Interviewer: The target is a cupin domain-containing protein from Pseudomonadota: MSNLIHFKRDELSFQPYSGQPPERASICRLIGPDASSSMGAGLACFDGCSIEWTVLYDELIVVLEGHFRLRVGERVIEATPGDVIWVPERTPLAYEGDQARVFYALYSVDWQARNA

The starting design is a 93-residue minibinder: GFFVRVKKNEDGNLVVQGVVKDDDGEPNAFELTPEDLAGVSKKDLKKIRKLVKKLIKLLAKEQTKKNRKKVEKVLRKILKIAKKYPAIMNFPQ

Folding the sequences together gives this model.
């Protein structure tokens, strides 16, 4: 059975994301396939970057700090703390921000296995 | 199966993103951008460039079952090299 986990803010460890310097993009993966059979979750920071991806999962994004931008084609969604964005699977996008921190949840945590 | 995306970024450089099973059958994701390749040895970079060139040629062909298996094999070879470099493996989510 999975264990209940409390992730305290002051104990989080962020790693560089997508080959960027850590000050431009970083990620803290909280829930992965080793802890969950369903959803995944984590935190990400974006500051002065534009990171292209096509999500291979459904994603919910909650803005916690700063200004977050989600570029989808020619559309730019600007979001501030408290905003929530639903991103359906197979959405091509770019993650951007100005001192932005977000929480994300995704389904399914085994998205790599489902796409391999 | 596999996922692969080959795209030119705004600077005209190739970006390759892939999801494929390794030799142990474990799924892995990787990304090849100029930034991800900066720390790659000269020898490994030469191998990756050959594999990416082959990948592009295969992706231009009709994606029959046979040709898709060839793409998967090339992706697996890229992954084997990529596992030596954390920057390549620290993407996507």
């Amino acid at each position: 059975m999975s264990n209940l986990i409390h992730f305290k803010r002051d104990e989080l460890s962020f790693q560089p994301y997508s080959g960027q310097p850590p000050e431009r993009a970083s990620i803290c993966r909280l829930i992965g396939p080793d802890a969950s059979s369903s959803m995944g979750a984590g935190l990400a920071c974006f500051d002065g970057c534009s990171i292209e991806w096509t999500v291979l999962y459904d994603e919910l994004i909650v803005v916690l700090e700063g200004h977050f931008r989600l570029r989808v084609g020619e559309r730019v969604i600007e979001a501030t703390p408290g905003d929530v964005i639903w991103v359906p699977e197979r959405t091509p996008l770019a993650y951007e921000g100005d001192q932005a921190r977000v929480f994300y949840a995704l389904y399914s945590v085994d998205w790599q296995a489902r796409n391999a | 199966g596999f996922f692969v995306r080959v795209k030119k970024n705004e600077d005209g450089n190739l970006v390759v993103q892939g999801v494929v099973k390794d030799d142990d059958g474990e799924p892995n994701a990787f990304e090849l951008t100029p930034e991800d390749l900066a720390g790659v040895s000269k020898k490994d970079l030469k191998k990756i460039r050959k594999l990416v060139k082959k990948l592009i040629k295969l992706l231009a062909k009709e994606q029959t079952k046979k040709n898709r298996k060839k793409v998967e094999k090339v992706l697996r070879k890229i992954l084997k090299i990529a596992k030596k470099y954390p920057a390549i493996m620290n993407f996507p989510q």

Where do they meet?

Designer: Every structure and outcome here is predicted, not measured. Three binder strands lie against the target around Glu52 to Leu56 and Trp111 to Ala116. The binder's tail, Asn90 to Gln93, reaches target residues including Pro16 to Ser18, Arg29 and Trp53.

Interviewer: Is leucine in place of the binder's Asn90 likely to strengthen binding?

Designer: No, it probably weakens it. This tail asparagine hydrogen-bonds to the target's Arg29 and the backbone of Pro16 and Ser18. With leucine, the binder has no reliable placement. Losing the polar side chain may contribute, but the cause is uncertain.

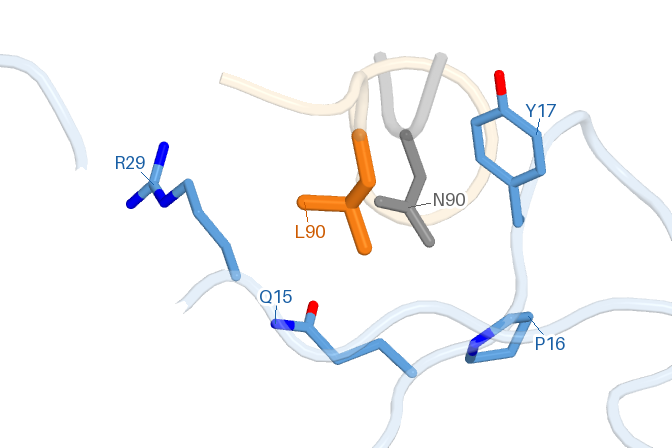
Leucine (orange) in place of binder Asn90 (gray), with target Gln15, Pro16, Tyr17 and Arg29 in blue. Throughout, dashed lines are the polar contacts of just the one model drawn; the text counts only contacts that most of the models share.

Interviewer: How would you characterise valine in place of Gln17?

Designer: Predicted binding is impaired. From the binder's second strand, glutamine rests against target Trp53 and hydrogen-bonds to the backbone of Glu52. Valine's side chain cannot make that bond, which may be why no convincing complex emerges.

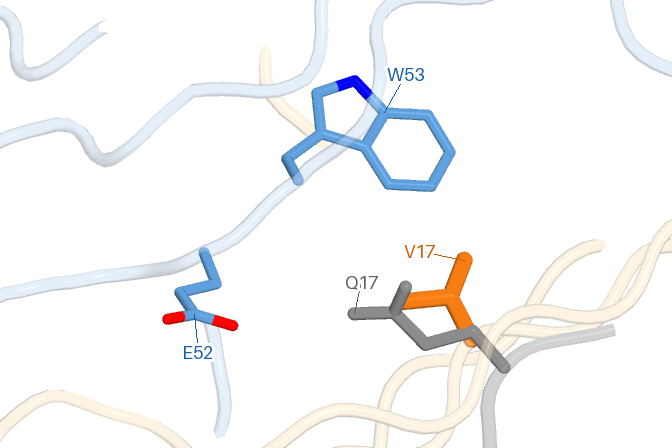
Valine in place of binder Gln17, with target Glu52 and Trp53.

Interviewer: Would arginine in place of Glu10 mature affinity?

Designer: Yes, computed affinity rises, and the mutation is kept. Glutamate in this binder loop has no lasting target contact. Arginine forms a salt bridge with target Glu96, hydrogen-bonds to Ser50 and lies against Arg71 despite their like charges. Its reach probably helps, though other contacts shift too: binder Gln17 now bonds to the backbone of target Thr54 instead.

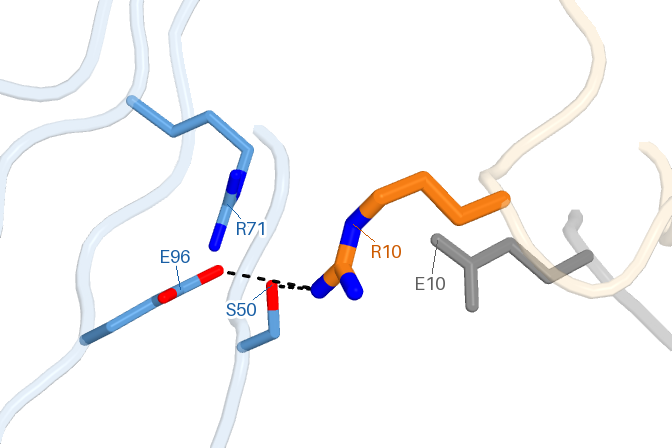
Arginine in place of binder Glu10, with target Ser50, Arg71 and Glu96.

Interviewer: With glutamine in place of Phe91, is binding stronger or weaker?

Designer: Neither; it is predicted to be about equal, so phenylalanine stays. This tail position keeps its backbone hydrogen bond to target Arg29 and its contact with Trp53, but loses Trp111. Binder Pro92 gains contact with target Trp53, perhaps compensating.

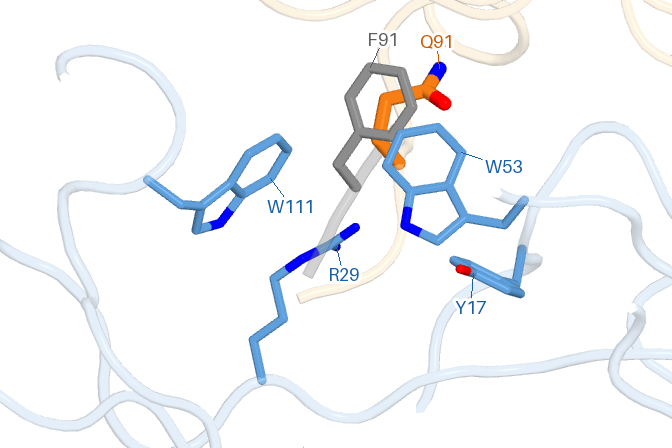
Glutamine in place of binder Phe91, with target Tyr17, Arg29, Trp53 and Trp111.

Interviewer: Does methionine in place of Val19 gain or lose affinity against the best design so far?

Designer: It loses a great deal of predicted affinity. Valine, on the second strand, nestles against target Gln112, Asn115 and Ala116. The variant cannot be placed with confidence, suggesting too little room for a longer side chain.

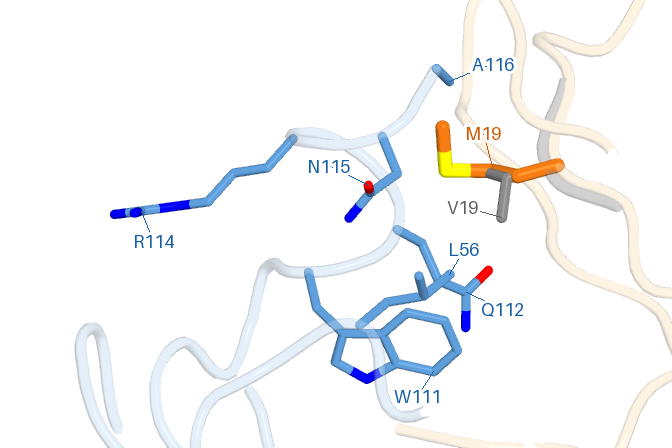
Methionine in place of binder Val19, laid onto the earlier design's pose, with target Gln112, Asn115 and Ala116.

Interviewer: Is phenylalanine in place of Gln17 likely to strengthen binding?

Designer: No, it probably weakens it greatly. The ring touches target Trp53 and Leu56 but gives up Thr54, including the backbone hydrogen bond. As with valine here, a nonpolar side chain seems a poor substitute for one that bonds to the target's strand.

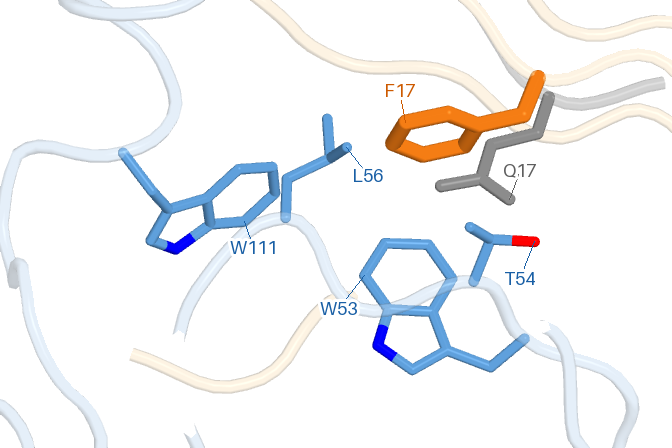
Phenylalanine in place of binder Gln17, with target Trp53, Thr54 and Leu56.

Interviewer: What is the outcome of leucine in place of Phe91?

Designer: Modelled binding is essentially unchanged, and leucine is not adopted. Like glutamine, it retains target Arg29 and Trp53 and loses Trp111, while binder Pro92 picks up target Trp53. An aromatic ring appears dispensable here.

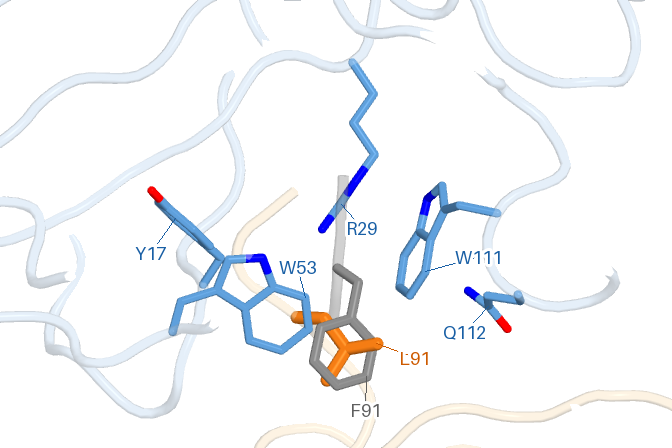
Leucine in place of binder Phe91, with target Arg29, Trp53 and Trp111.

Interviewer: Would tryptophan in place of Gln93 be affinity-maturing?

Designer: No, expected affinity stays flat, so glutamine remains. In the best design so far, this terminal residue only brushes the target. Tryptophan settles against target Gly32 and Pro33, without evident benefit.

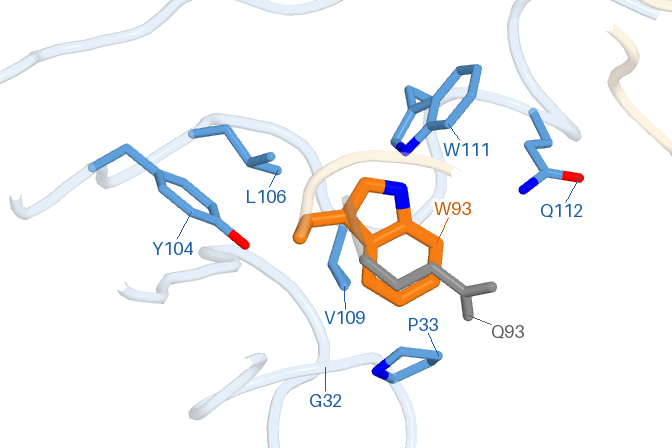
Tryptophan in place of binder Gln93, with target Gly32, Pro33, Tyr104 and Trp111.

Interviewer: Stronger or weaker with tyrosine in place of Pro27?

Designer: Far weaker, by prediction. Proline, on the binder's third strand, fits against Gln112 and Ala113 in a target helix. Tyrosine leaves the binding arrangement uncertain, perhaps because its large ring cannot reproduce that compact fit.

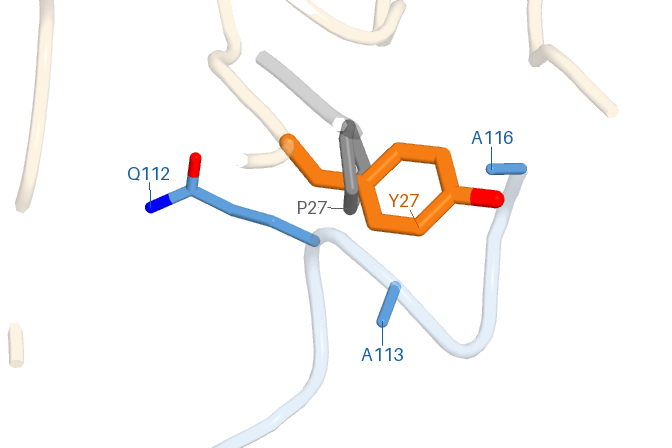
Tyrosine in place of binder Pro27, with target Gln112, Ala113 and Ala116.

Interviewer: Does glutamine in place of Pro27 gain or lose affinity?

Designer: It is predicted to lose heavily. Again no dependable complex replaces the one in which proline meets the target helix. Glutamine is slimmer and more flexible than tyrosine, so aromatic bulk alone cannot explain both results.

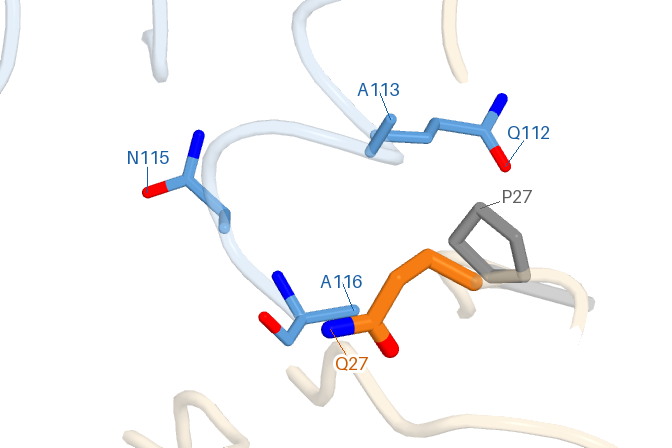
Glutamine in place of binder Pro27, laid onto the earlier design's pose, with target Gln112 and Ala113.

Interviewer: Is threonine in place of Asp36 likely to strengthen binding?

Designer: Yes, that is the prediction, and it joins Arg10 in the binder. Aspartate, in the first helix, just grazes target Ser18 and Gly19, whereas threonine sits against Ser18. A small, uncharged side chain may suit that loop better. The binder's tail also gains hydrogen bonds to target Arg29 and the backbone of Ile31.

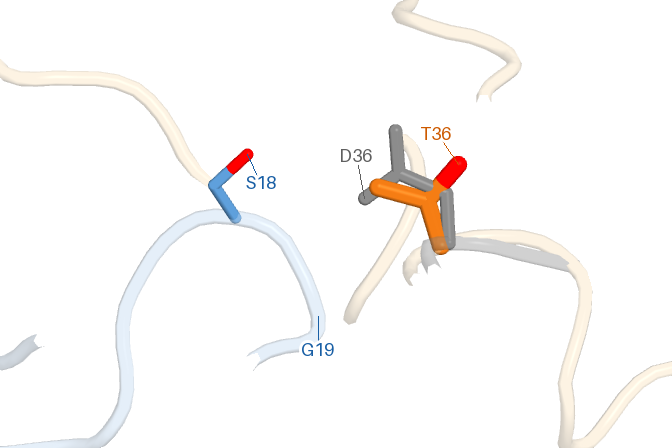
Threonine in place of binder Asp36, with target Ser18 and Gly19.

Interviewer: How would you describe glutamate in place of Pro27?

Designer: Computed binding is severely impaired, with no trustworthy placement on the target. Aromatic, neutral polar and acidic replacements all fare badly, so I infer that proline's compact shape or backbone constraint matters beside target Gln112 and Ala113.

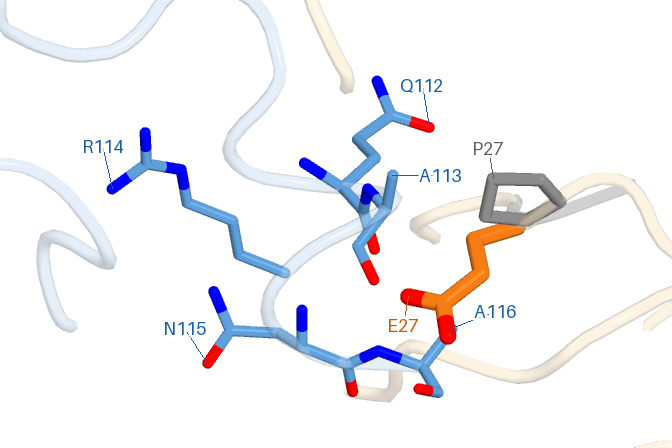
Glutamate in place of binder Pro27, laid onto the earlier design's pose, with target Gln112, Ala113 and Arg114.

Interviewer: Would valine in place of Phe91 mature affinity?

Designer: Yes, predicted affinity improves, and valine is carried forward. It keeps the backbone bond to target Arg29 and, unlike glutamine or leucine, touches both Trp53 and Trp111. Binder Asn90 gains a backbone hydrogen bond with target Ser18, and binder Pro92 meets target Ser18 and Ile51, though some contacts elsewhere go. The short, branched side chain may let the tail settle more closely.

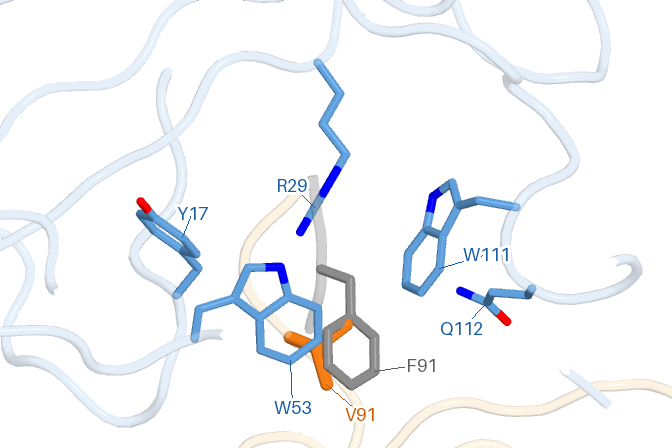
Valine in place of binder Phe91, with target Arg29, Trp53 and Trp111.

Interviewer: Is binding stronger or weaker with methionine in place of Asn90?

Designer: About equal in the prediction, so asparagine stays. Methionine gives up hydrogen bonds to target Pro16 and Arg29, keeps Tyr17 and the Ser18 backbone bond, and adds Gln15. A polar side chain therefore seems optional in this design. Leucine's earlier loss could reflect its branched shape or the different surrounding sequence.

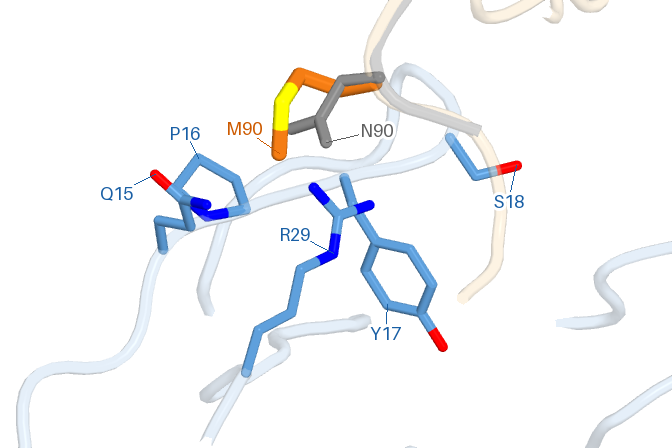
Methionine in place of binder Asn90, with target Gln15, Pro16, Tyr17, Ser18 and Arg29.

Interviewer: Does leucine in place of Glu31 gain or lose affinity?

Designer: It gains modelled affinity, making this variant the best design so far. The third-strand position trades a hydrogen bond to target Ser18 for contact with Trp53, and binder Val15 now meets target Glu52. Covering the tryptophan with a hydrophobic side chain is plausibly worth more than the lost bond.

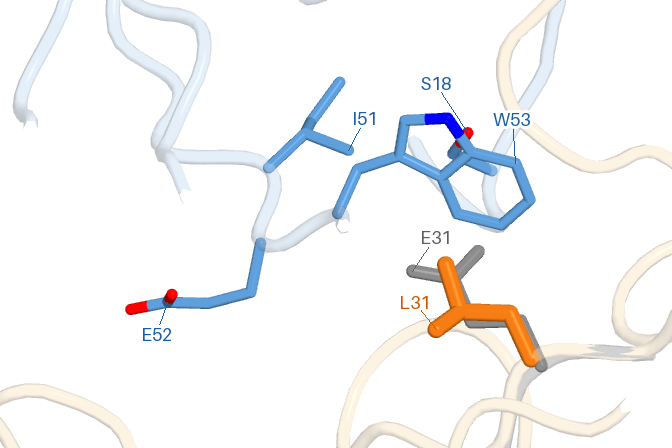
Leucine in place of binder Glu31, with target Ser18, Glu52 and Trp53.

Interviewer: Is tyrosine in place of Lys21 likely to strengthen binding?

Designer: No, it is probably neutral, and lysine is retained. Either residue leans on target Ala116 from the second strand, and the ring finds no additional partner.

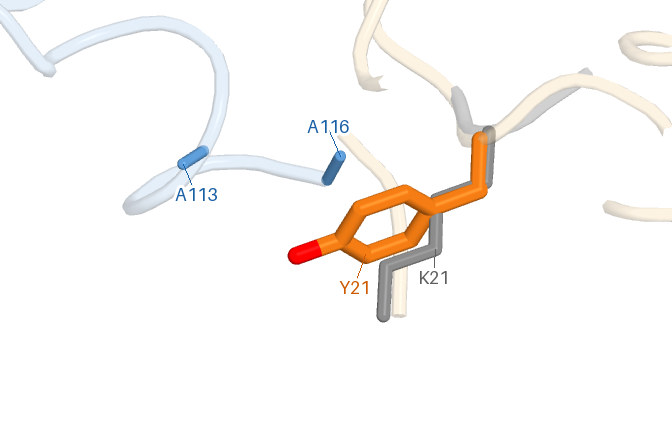
Tyrosine in place of binder Lys21, with target Ala113 and Ala116.

Interviewer: How would you characterise leucine in place of Phe3?

Designer: Binding is expected to be impaired. On the first strand, phenylalanine spans target Thr54 and Leu56. Leucine keeps Leu56 and the backbone hydrogen bond with target Asn115, and now rests against Asn115 too, but loses Thr54. The broader ring may cover this patch better.

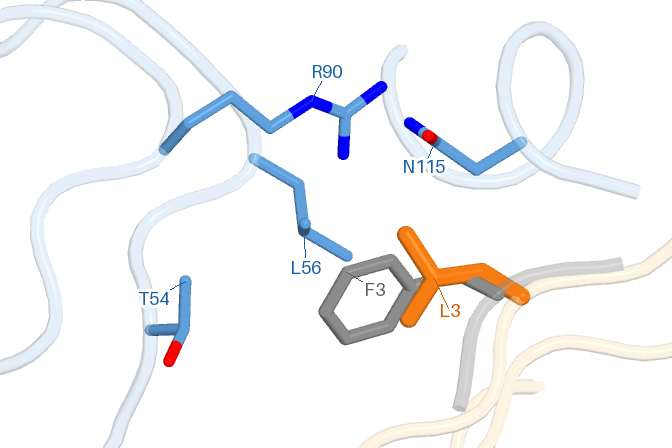
Leucine in place of binder Phe3, with target Thr54, Leu56 and Asn115.

Interviewer: Would threonine in place of Asn28 count as affinity-maturing?

Designer: No, computed affinity stays level, and the mutation is left out. Both residues only skim target Gln112 from the third strand, so little seems at stake.

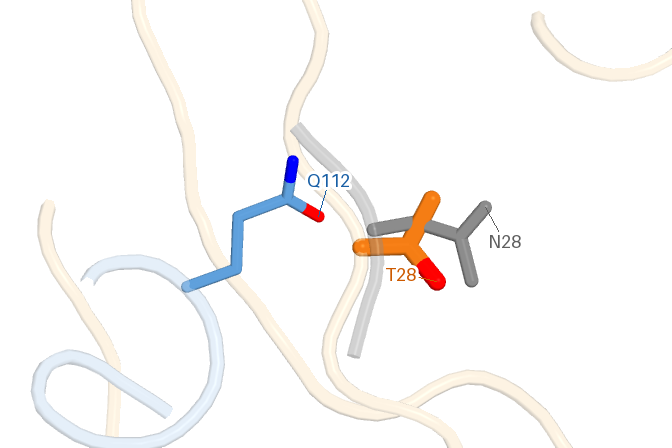
Threonine in place of binder Asn28, with target Gln112.

Interviewer: Stronger or weaker with methionine in place of Leu31?

Designer: Neither; predicted binding is about the same, so leucine stays. Both side chains lie against target Trp53, consistent with hydrophobic contact mattering more here than exact shape.

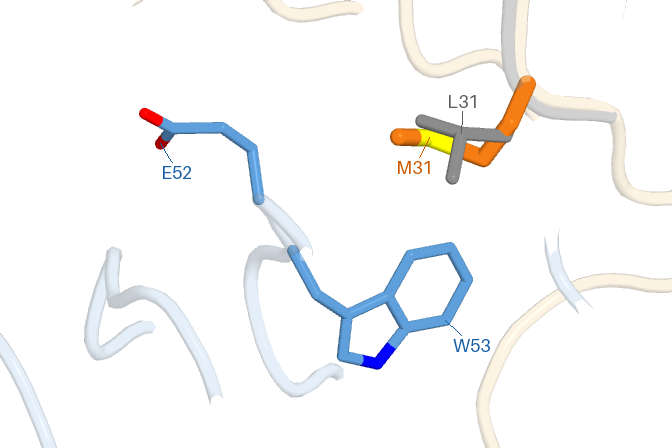
Methionine in place of binder Leu31, with target Glu52 and Trp53.

Interviewer: Which design comes out best overall?

Designer: The one with arginine in place of Glu10, leucine in place of Glu31, threonine in place of Asp36 and valine in place of Phe91. It is predicted to bind far better than the start, with a confidently modelled interface: GFFVRVKKNRDGNLVVQGVVKDDDGEPNAFLLTPETLAGVSKKDLKKIRKLVKKLIKLLAKEQTKKNRKKVEKVLRKILKIAKKYPAIMNVPQ

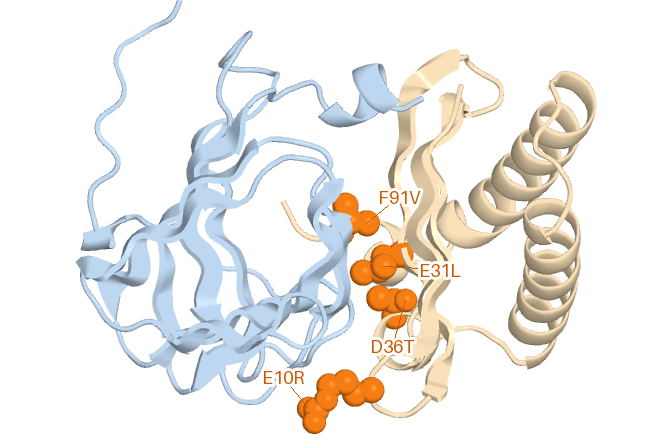
The whole final complex, with the target pale blue, the binder pale orange and the side chains that differ from the start as orange spheres.

Interviewer: So what does this target want from a binder?

Designer: The predictions favor hydrophobic cover for its tryptophans: leucine or methionine at binder position 31 against target Trp53, and a compact valine at binder position 91 against both Trp53 and Trp111. Around target Thr54, they favor a hydrogen-bonding glutamine at binder position 17 and a broad phenylalanine at 3. Against the target's Gln112 helix, they favor the binder's compact Val19 and Pro27.

At the edges, the binder does better with arginine at 10 and threonine at 36 than with the original acidic residues, although the salt bridge to target Glu96 is absent from the final model. Binder position 90 pairs with the backbone of target Ser18 as either asparagine or methionine, and the mutations at binder positions 21, 28 and 93 make little difference.

The predictions argue most strongly against replacing the binder's Pro27, lengthening Val19 to methionine or putting phenylalanine at 17. They also disfavor valine at 17, leucine at 3 and, at least in the starting design, leucine at 90.